# Recognition at Y62: a helical binder on a ferric uptake regulator

## The target site

Y62 is the residue that gives this site its character: an exposed aromatic ring on a target helix, with positively charged R63 beside it. The target is the ferric uptake regulation protein from a member of the Planctomycetota, part of a family of metal-responsive gene regulators. Around Y62, the site also offers nonpolar L67 and L84 and the acidic residues E42, D78, E83 and D70.

The binder was a 71-residue helical miniprotein that met this surface with helices 1 and 4. Each design below was built on the parent sequence, meaning the best design up to that point. Structures and binding effects alike were computed, by modelling and scoring the interface, and none was measured in an experiment.

Target sequence: MKHAQIRKQFESFLRGQSLKLTSQRARIFERAFATHEHFSAEILYRWLQDEDGPRVSRATVYRTLGLLVDGGFLESLDVGQGELRYEHVTGHKHHDHMVCMDCGRIDEFVDERIEALQKEAADAAGFVMVNHDLRLLGYCRACARARQKKREGGAEEGRADGQHAATEHAH

Starting binder sequence: MSKQQELDRVVRAYHRYMRDPALAARFVRELAEVEGTGSEEEAARIAADPGRQRRVVRRLFYRVLDELLAQ

A model of the two together, with the target as the first chain:
């Protein structure tokens, strides 16, 4: 499943909505599919501002991401407090997410035992499962250590707030 | 609340309506009632048509998005 084929599918989806694959929408598509990282709309916007290519307004970024999710080309992931991250779904194996409640770090995982239990539960209820969205909320290793250190040592000097994916290139 | 958080909340609501036809249909009917647009019959026709329903929800999403970005 190559980007050119997915791009053609996106264009067909847009035509079905009486929309066109403009140069701005194409640029947003290409950049979103060039990364294997989870990204926010604001991070994608900043990449587009910092890199060569046609200008893309912030509004167009949000609108185009909406279309990409509507068409099933991206999934959105709620990382808490109303914040969203995106990832493309084409060519990916299914995976679940662990989300750090302190820094917003997202770790991907799959466990075949969990997959089997979900299927078993759905089958027992007569539920035809098409997809699922499992999200574990907690603290990444770094944030968990920081919390434990606070409990044990009180005001530890030199501790900084975590610098995880959520703080990278924020402005 | 940050601007990004406000925008993402609007996007979350949009995706909920786009994924749930029954919720979107109810929203379209309620919107027509609040705005006093057209007949109740026309609002029901739009809500029953997934394509028209999605266009109404998307148009509102774009309007709200533009307002937030203008602030």
């Amino acid at each position: 499943m190559k980007h050119a084929q997915i791009r053609k599918q996106f264009e067909s989806f847009l035509r079905g909505q009486s929309l066109k694959l403009t140069s701005q929408r194409a640029r947003i598509f290409e950049r979103a599919f060039a990364t294997h990282e989870h990204f926010s709309a604001e991070i994608l916007y900043r990449w587009l501002q910092d890199e060569d290519g046609p200008r893309v307004s912030r509004a167009t970024v949000y609108r185009t991401l909406g279309l990409l999710v509507d068409g099933g080309f991206l999934e959105s992931l709620d990382v808490g407090q109303g914040e969203l991250r995106y990832e493309h779904v084409t060519g990916h194996k299914h995976h679940d997410h662990m989300v750090c409640m302190d820094c917003g770090r997202i770790d991907e995982f799959v466990d075949e035992r969990i997959e089997a239990l979900q299927k078993e539960a759905a089958d027992a209820a007569g539920f035809v499962m098409v997809n699922h969205d499992l999200r574990l909320l907690g603290y990444c290793r770094a944030c968990a250590r920081a919390r434990q250190k606070k409990r044990e040592g009180g005001a530890e000097e030199g501790r900084a707030d975590g610098q995880h994916a959520a703080t990278e290139h924020a402005h | 609340m940050s601007k990004q958080q406000e925008l993402d909340r609007v996007v979350r609501a949009y995706h909920r309506y786009m994924r749930d036809p029954a919720l979107a249909a109810r929203f379209v009917r309620e919107l027509a009632e609040v705005e006093g647009t057209g007949s109740e019959e026309e609002a029901a026709r739009i809500a029953a048509d997934p394509g028209r329903q999605r266009r109404v929800v998307r148009r509102l999403f774009y309007r709200v998005l533009d307002e937030l970005l203008a602030q």

## Helix 1 and helix 4 around Y62

The first design combined L to V at position 7, D to E at position 8, R to Q at position 12 and L to K at position 69. In the parent sequence, L7 lay against target Y62, D8 hydrogen-bonded to the backbone of L84 and touched E83, R12 formed a salt bridge with D78, and L69 rested on target R58 and A59. Predicted affinity went sharply down, and the parent sequence stayed in place. The model was too uncertain to show new contacts. One likely factor is that Q12 has no charge to pair with D78.

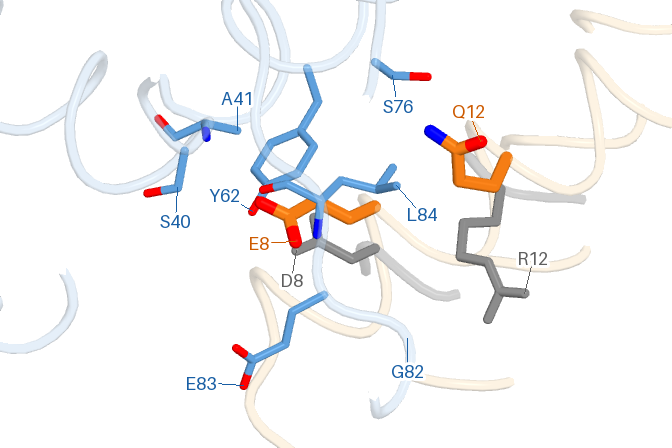
D to E at position 8 and R to Q at position 12, laid onto the earlier pose near target Y62, S76, G82, E83 and L84, with old side chains gray, new ones orange and target residues blue. In every panel, a dashed line is a polar contact in that particular model; the text follows the consensus of the predictions, so the two can differ.

The next design carried R to N at position 12, Y to K at position 14 and Y to W at position 62. R12 was the partner of D78, Y14 hydrogen-bonded to D70 and touched G66, and binder Y62 lay against target R63. For this variant, predicted affinity fell far below that of the parent sequence, which was kept. No reliable contacts emerged. N12, like Q12 before it, is uncharged, which probably cost the pairing with D78, though the three swaps cannot be separated.

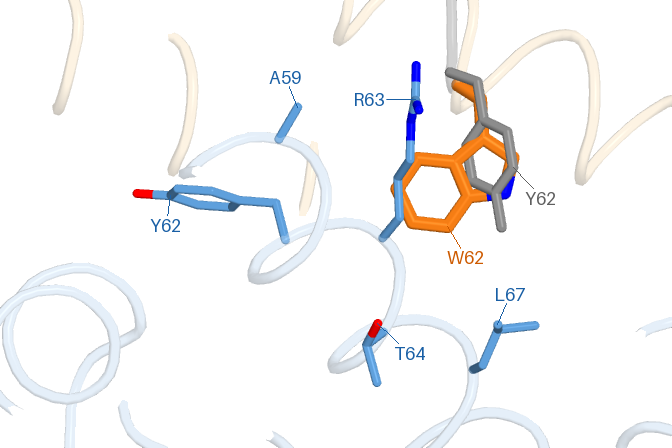
Y to W at position 62, laid onto the earlier pose near target A59, Y62, R63, T64 and L67.

Another design joined Q to T at position 4, M to Q at position 18, L to W at position 65 and L to M at position 69. Q4 touched E42, M18 only grazed D70, L65 lay against target Y62, and L69 met target R58 and A59. When these swaps were modelled, the complex was strongly destabilized, so the parent sequence stood. The new side chains could not be placed with confidence. W is much bulkier than L, and may have been hard to fit at position 65.

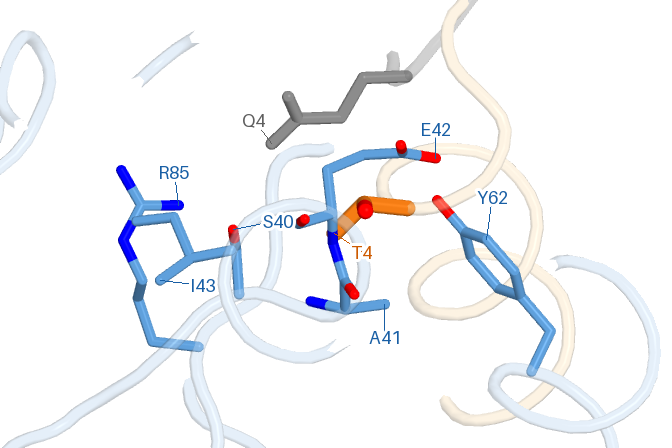
Q to T at position 4, laid onto the earlier pose near target E42, I43, Y62 and R85.

## The polar contacts of helix 1

Here D became Y at position 8, Y became F at position 14 and R became K at position 19. D8 still served the L84 backbone, Y14 still bonded to D70, and R19 was only marginally close to V69 and S76. Against the target, the combination made for a much worse predicted binder and was dropped. Its pose was too unclear to interpret. F keeps the ring of Y but lacks the hydroxyl, so the hydrogen bond to D70 was probably lost.

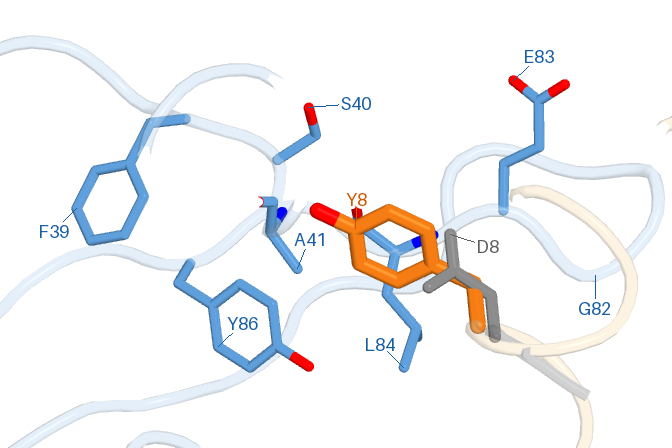
D to Y at position 8, laid onto the earlier pose near target G82, E83, L84 and Y86.

A two-swap design followed: R to H at position 12 and Y to E at position 62. R12 paired with D78 and touched L84, while binder Y62 lay against target R63. The predicted affinity dropped steeply, leaving the parent sequence unchanged. Neither new residue had a dependable set of contacts. H is usually neutral near physiological pH, so it was probably a weaker partner for D78. An acid beside R63 might look attractive on paper, but it did not rescue the pair.

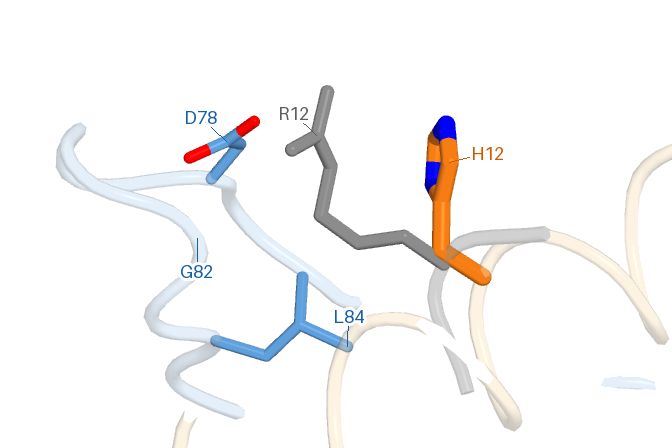
R to H at position 12 near target D78, G82 and L84.

The next pair was R to H at position 9 and L to D at position 65. R9 came only loosely near Q81 and G82, whereas L65 lay against target Y62. Relative to the parent sequence, predicted affinity fell heavily, and the pair was not adopted. The contacts could not be resolved. The likelier problem was D65, which put a charged group where a nonpolar side chain had met an aromatic ring.

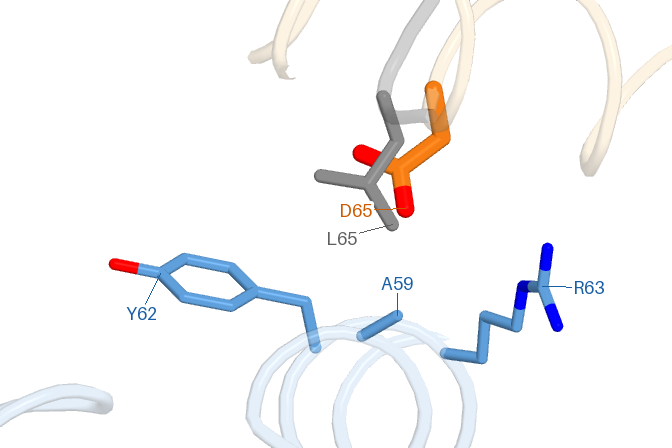
L to D at position 65, laid onto the earlier pose near target A59, Y62 and R63.

## From E42 to the G82 loop

Four swaps came together: Q to P at position 4, L to A at position 7, D to N at position 8 and L to F at position 69. Their old contacts were E42 for Q4, Y62 for L7, E83 and L84 for D8, and target R58 and A59 for L69. When modelled, the complex was stabilized, and this design became the parent sequence. P4 still touched E42 and A7 still touched Y62. N8 now hydrogen-bonded to the backbone of G82 and lay on L84, and F69 reached target Y62 as well as R58 and A59. Binder F61 and L65 both gained contact with R63, while V11 lost Y62. Replacing D8 may have helped by removing a negative charge near E83, but the gain belongs to the set.

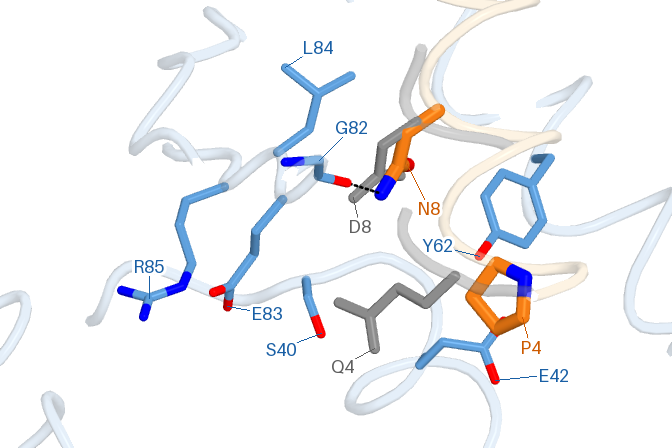
Q to P at position 4 and D to N at position 8 near target E42, Y62, G82, E83 and L84.

On the new parent sequence, Q became M at position 5, Y became I at position 14 and M became Y at position 18. Q5 now hydrogen-bonded to the backbone of Q81, Y14 still bonded to D70, and M18 was just within reach of D70. This made for a far worse predicted binder, and the parent sequence was retained. No trustworthy pose was available. M5 and I14 cannot replace the side-chain hydrogen bonds of Q5 and Y14, a probable reason for the loss.

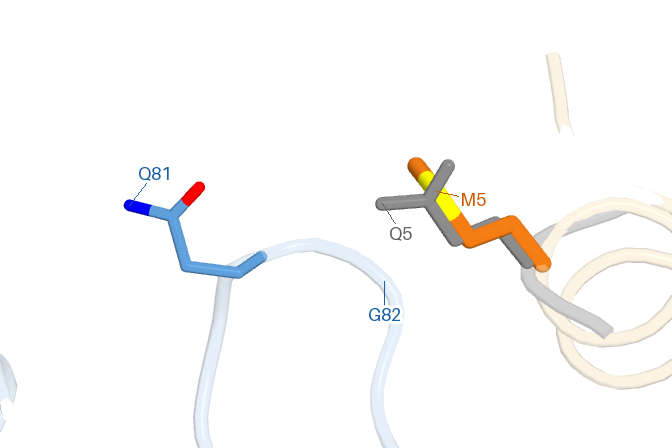
Q to M at position 5 near target Q81 and G82.

## Helix 4 between Y62 and D70

This design held A to V at position 7, R to K at position 58, Y to E at position 62 and L to E at position 65. A7 touched target Y62. Binder R58 hydrogen-bonded to Q17, touched L67 and formed a salt bridge with D70. Binder Y62 met R63, and L65 met both target Y62 and R63. Predicted affinity plunged, and the swaps were discarded. Their contacts remained unresolved. K58 preserved the positive charge, so the more probable fault was the charged E65 in place of a nonpolar residue against Y62.

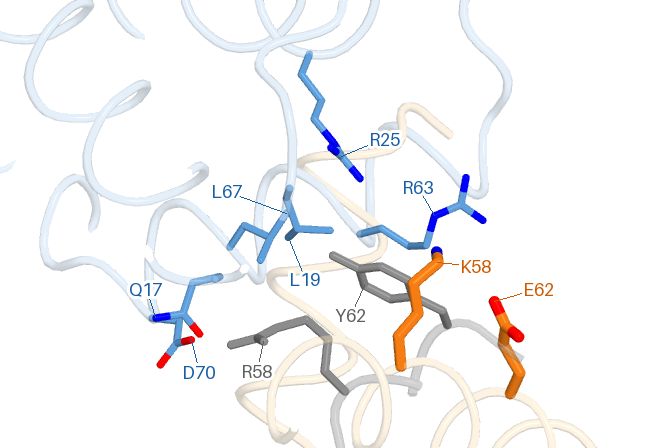
R to K at position 58 and Y to E at position 62, laid onto the earlier pose near target Q17, R63, L67 and D70.

## Positions behind the contact line

A to V at position 13 was paired with I to T at position 46. Neither original residue had a steady contact with the target. For this variant, predicted affinity stayed about level with the parent sequence, which was not replaced. V13 and T46 made no steady contact either, which probably explains the small effect. Elsewhere, binder Y62 picked up a contact with L67, with no clear benefit.

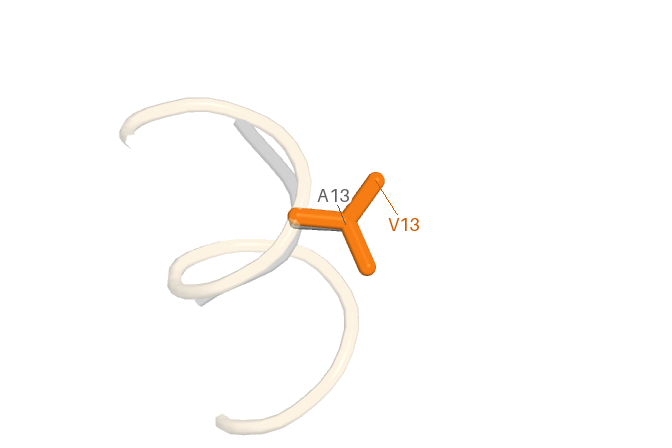
A to V at position 13, with no target residue close enough to be drawn.

A to V at position 13 returned, now with V to T at position 11 and Y to L at position 17. V11 lay against L84, while A13 and Y17 had no steady target contact. When this trio was modelled, the complex was stabilized, and all three swaps were carried forward. T11 kept its contact with L84, V13 and L17 still touched nothing steadily, and F61 lost R63. The contacts do not explain the gain.

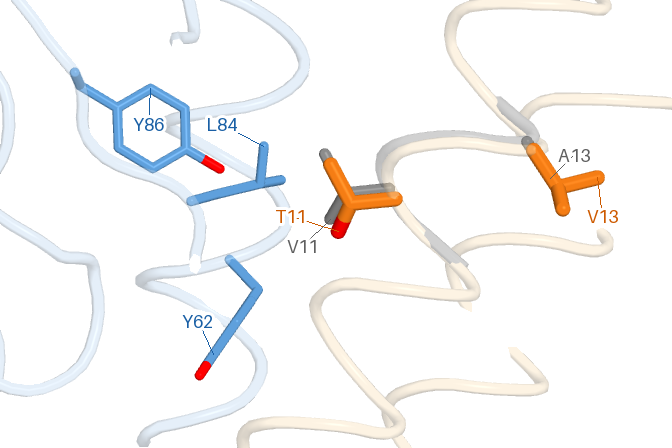
V to T at position 11 and A to V at position 13 near target Y62, L84 and Y86.

## The R63 and D70 neighborhood

M to F at position 18 was joined by L to H at position 65. M18 was only loosely near D70, and L65 touched target Y62 and R63. Against the target, the pair made for a much worse predicted binder, so the parent sequence held. The modelled pose was not firm enough to assign contacts. H65 is more polar than L, which may have suited the contact with Y62 poorly.

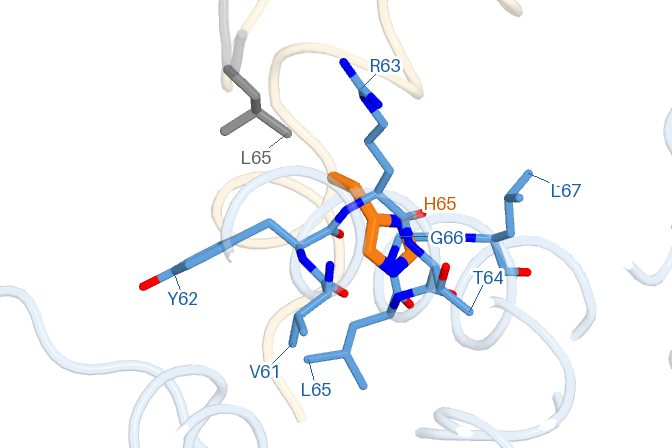
L to H at position 65, laid onto the earlier pose near target Y62, R63, G66 and L67.

K to L at position 3 came with Y to S at position 62. K3 had no steady target contact. Binder Y62 touched R63, and its backbone also hydrogen-bonded to that residue. Predicted affinity went up, and the pair entered the parent sequence. L3 still made no steady contact. S62 kept its contact with R63, though the backbone hydrogen bond was no longer seen, and M18 now lay against D70. The smaller S may have relieved crowding, but the share owed to L3 is unknown.

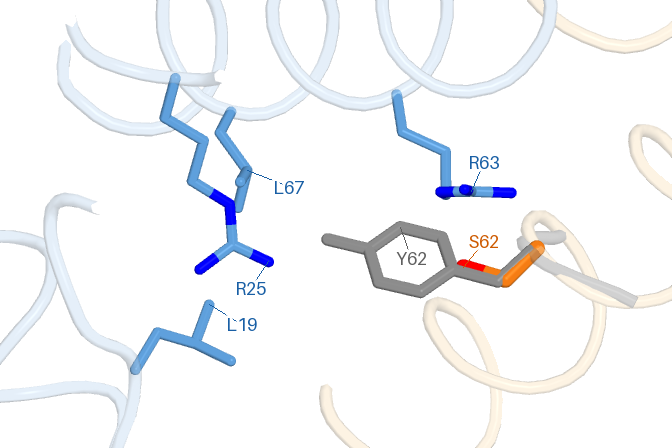
Y to S at position 62 near target L19, R25, R63 and L67.

The following design changed R to Q at position 58, S to W at position 62 and F to L at position 69. Binder R58 held Q17, L67 and D70, S62 touched R63, and F69 lay on target R58, A59 and Y62. Relative to the parent sequence, predicted affinity fell, a plain loss, and the swaps were set aside. Q58 kept the hydrogen bond to Q17 but not the salt bridge with D70, probably because it is uncharged. W62 spread over L19, R63 and L67, and L69 kept all three contacts of F69. Y14 lost G66, M18 lost D70, and L65 lost R63.

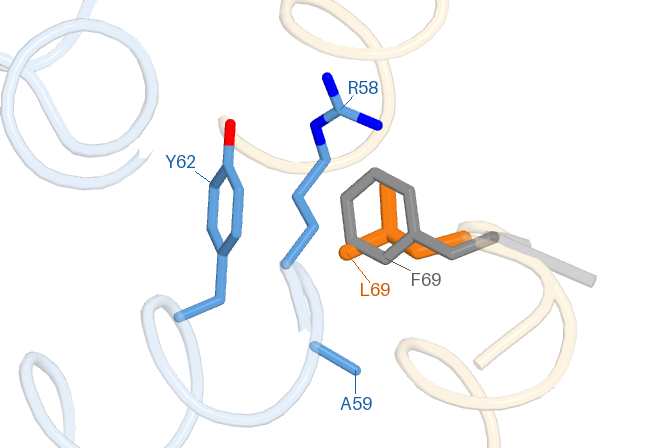
F to L at position 69 near target R58, A59 and Y62.

## The polar row facing D78 and G82

This design combined N to A at position 8, T to L at position 11, R to K at position 12 and R to N at position 19. N8 hydrogen-bonded to the backbone of G82, T11 touched L84, R12 paired with D78, and R19 sat at the fringe near V69 and S76. When modelled, the complex was strongly destabilized, and the parent sequence remained. K12 kept the salt bridge with D78, and binder R54 gained one with D70. L11 moved from L84 to Y62, N19 touched nothing steadily, Q5 lost its packing on G82, and Y14 lost its packing on D70. A8 was left with only faint contacts, probably in part because its side chain cannot hydrogen-bond to the G82 backbone.

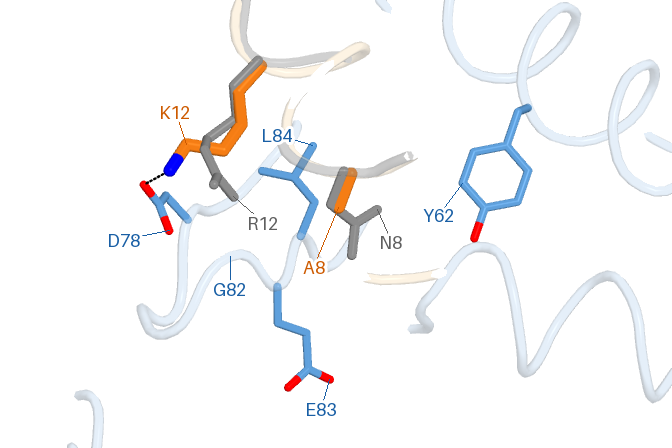
N to A at position 8 and R to K at position 12 near target Y62, D78, G82, E83 and L84.

## The final interface

The best design overall was therefore the parent sequence that had gained L3 and S62. It differed from the start at nine positions, carrying L3, P4, A7, N8, T11, V13, L17, S62 and F69, and was predicted to bind far better than the starting design.

Final binder sequence: MSLPQEANRVTRVYHRLMRDPALAARFVRELAEVEGTGSEEEAARIAADPGRQRRVVRRLFSRVLDELFAQ

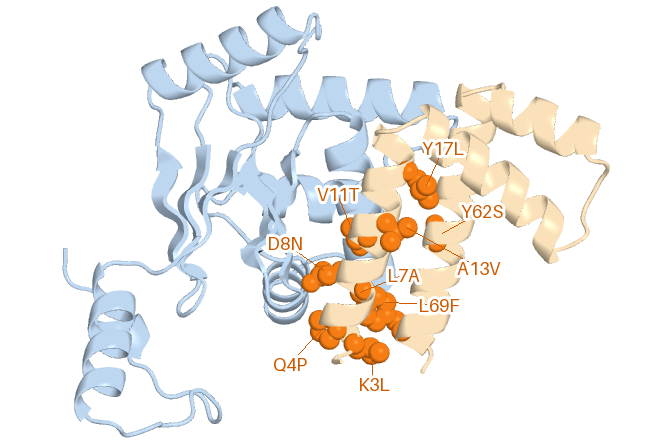
The whole final complex, with the target in pale blue, the binder in pale orange and the side chains that differ from the start as orange spheres.

## What this target wants from a binder

The predictions favored two helices with distinct roles. On helix 1, they favored hydrogen-bonding side chains facing the Q81–G82 loop, with Q at position 5 and N at position 8. They favored R at position 12 opposite D78: Q, N and H all appeared in losing sets, and so did K, even with its salt bridge intact. Y at position 14 suited D70 and G66, and no set with K, F or I there succeeded. Small A at position 7 was enough beside Y62, while V appeared there only in losing sets.

On helix 4, the predictions favored R at position 58, which could serve both Q17 and D70, and nonpolar L at position 65 against Y62 and R63. W, D, E and H at position 65 all came in designs that fell far behind. F at position 69 suited the surface formed by target R58, A59 and Y62. At position 62, S was favored over Y, while sets with W or E lost.

The patterns to avoid were charged or polar replacements for L65, loss of positive charge opposite D78 or D70, and acids added near R63 on the strength of charge alone, since D66 already formed a salt bridge there. Because swaps always came in groups, these are preferences rather than proven single-residue effects. The gain that came with T11, V13 and L17 is also a reminder that contacts alone do not account for every predicted improvement.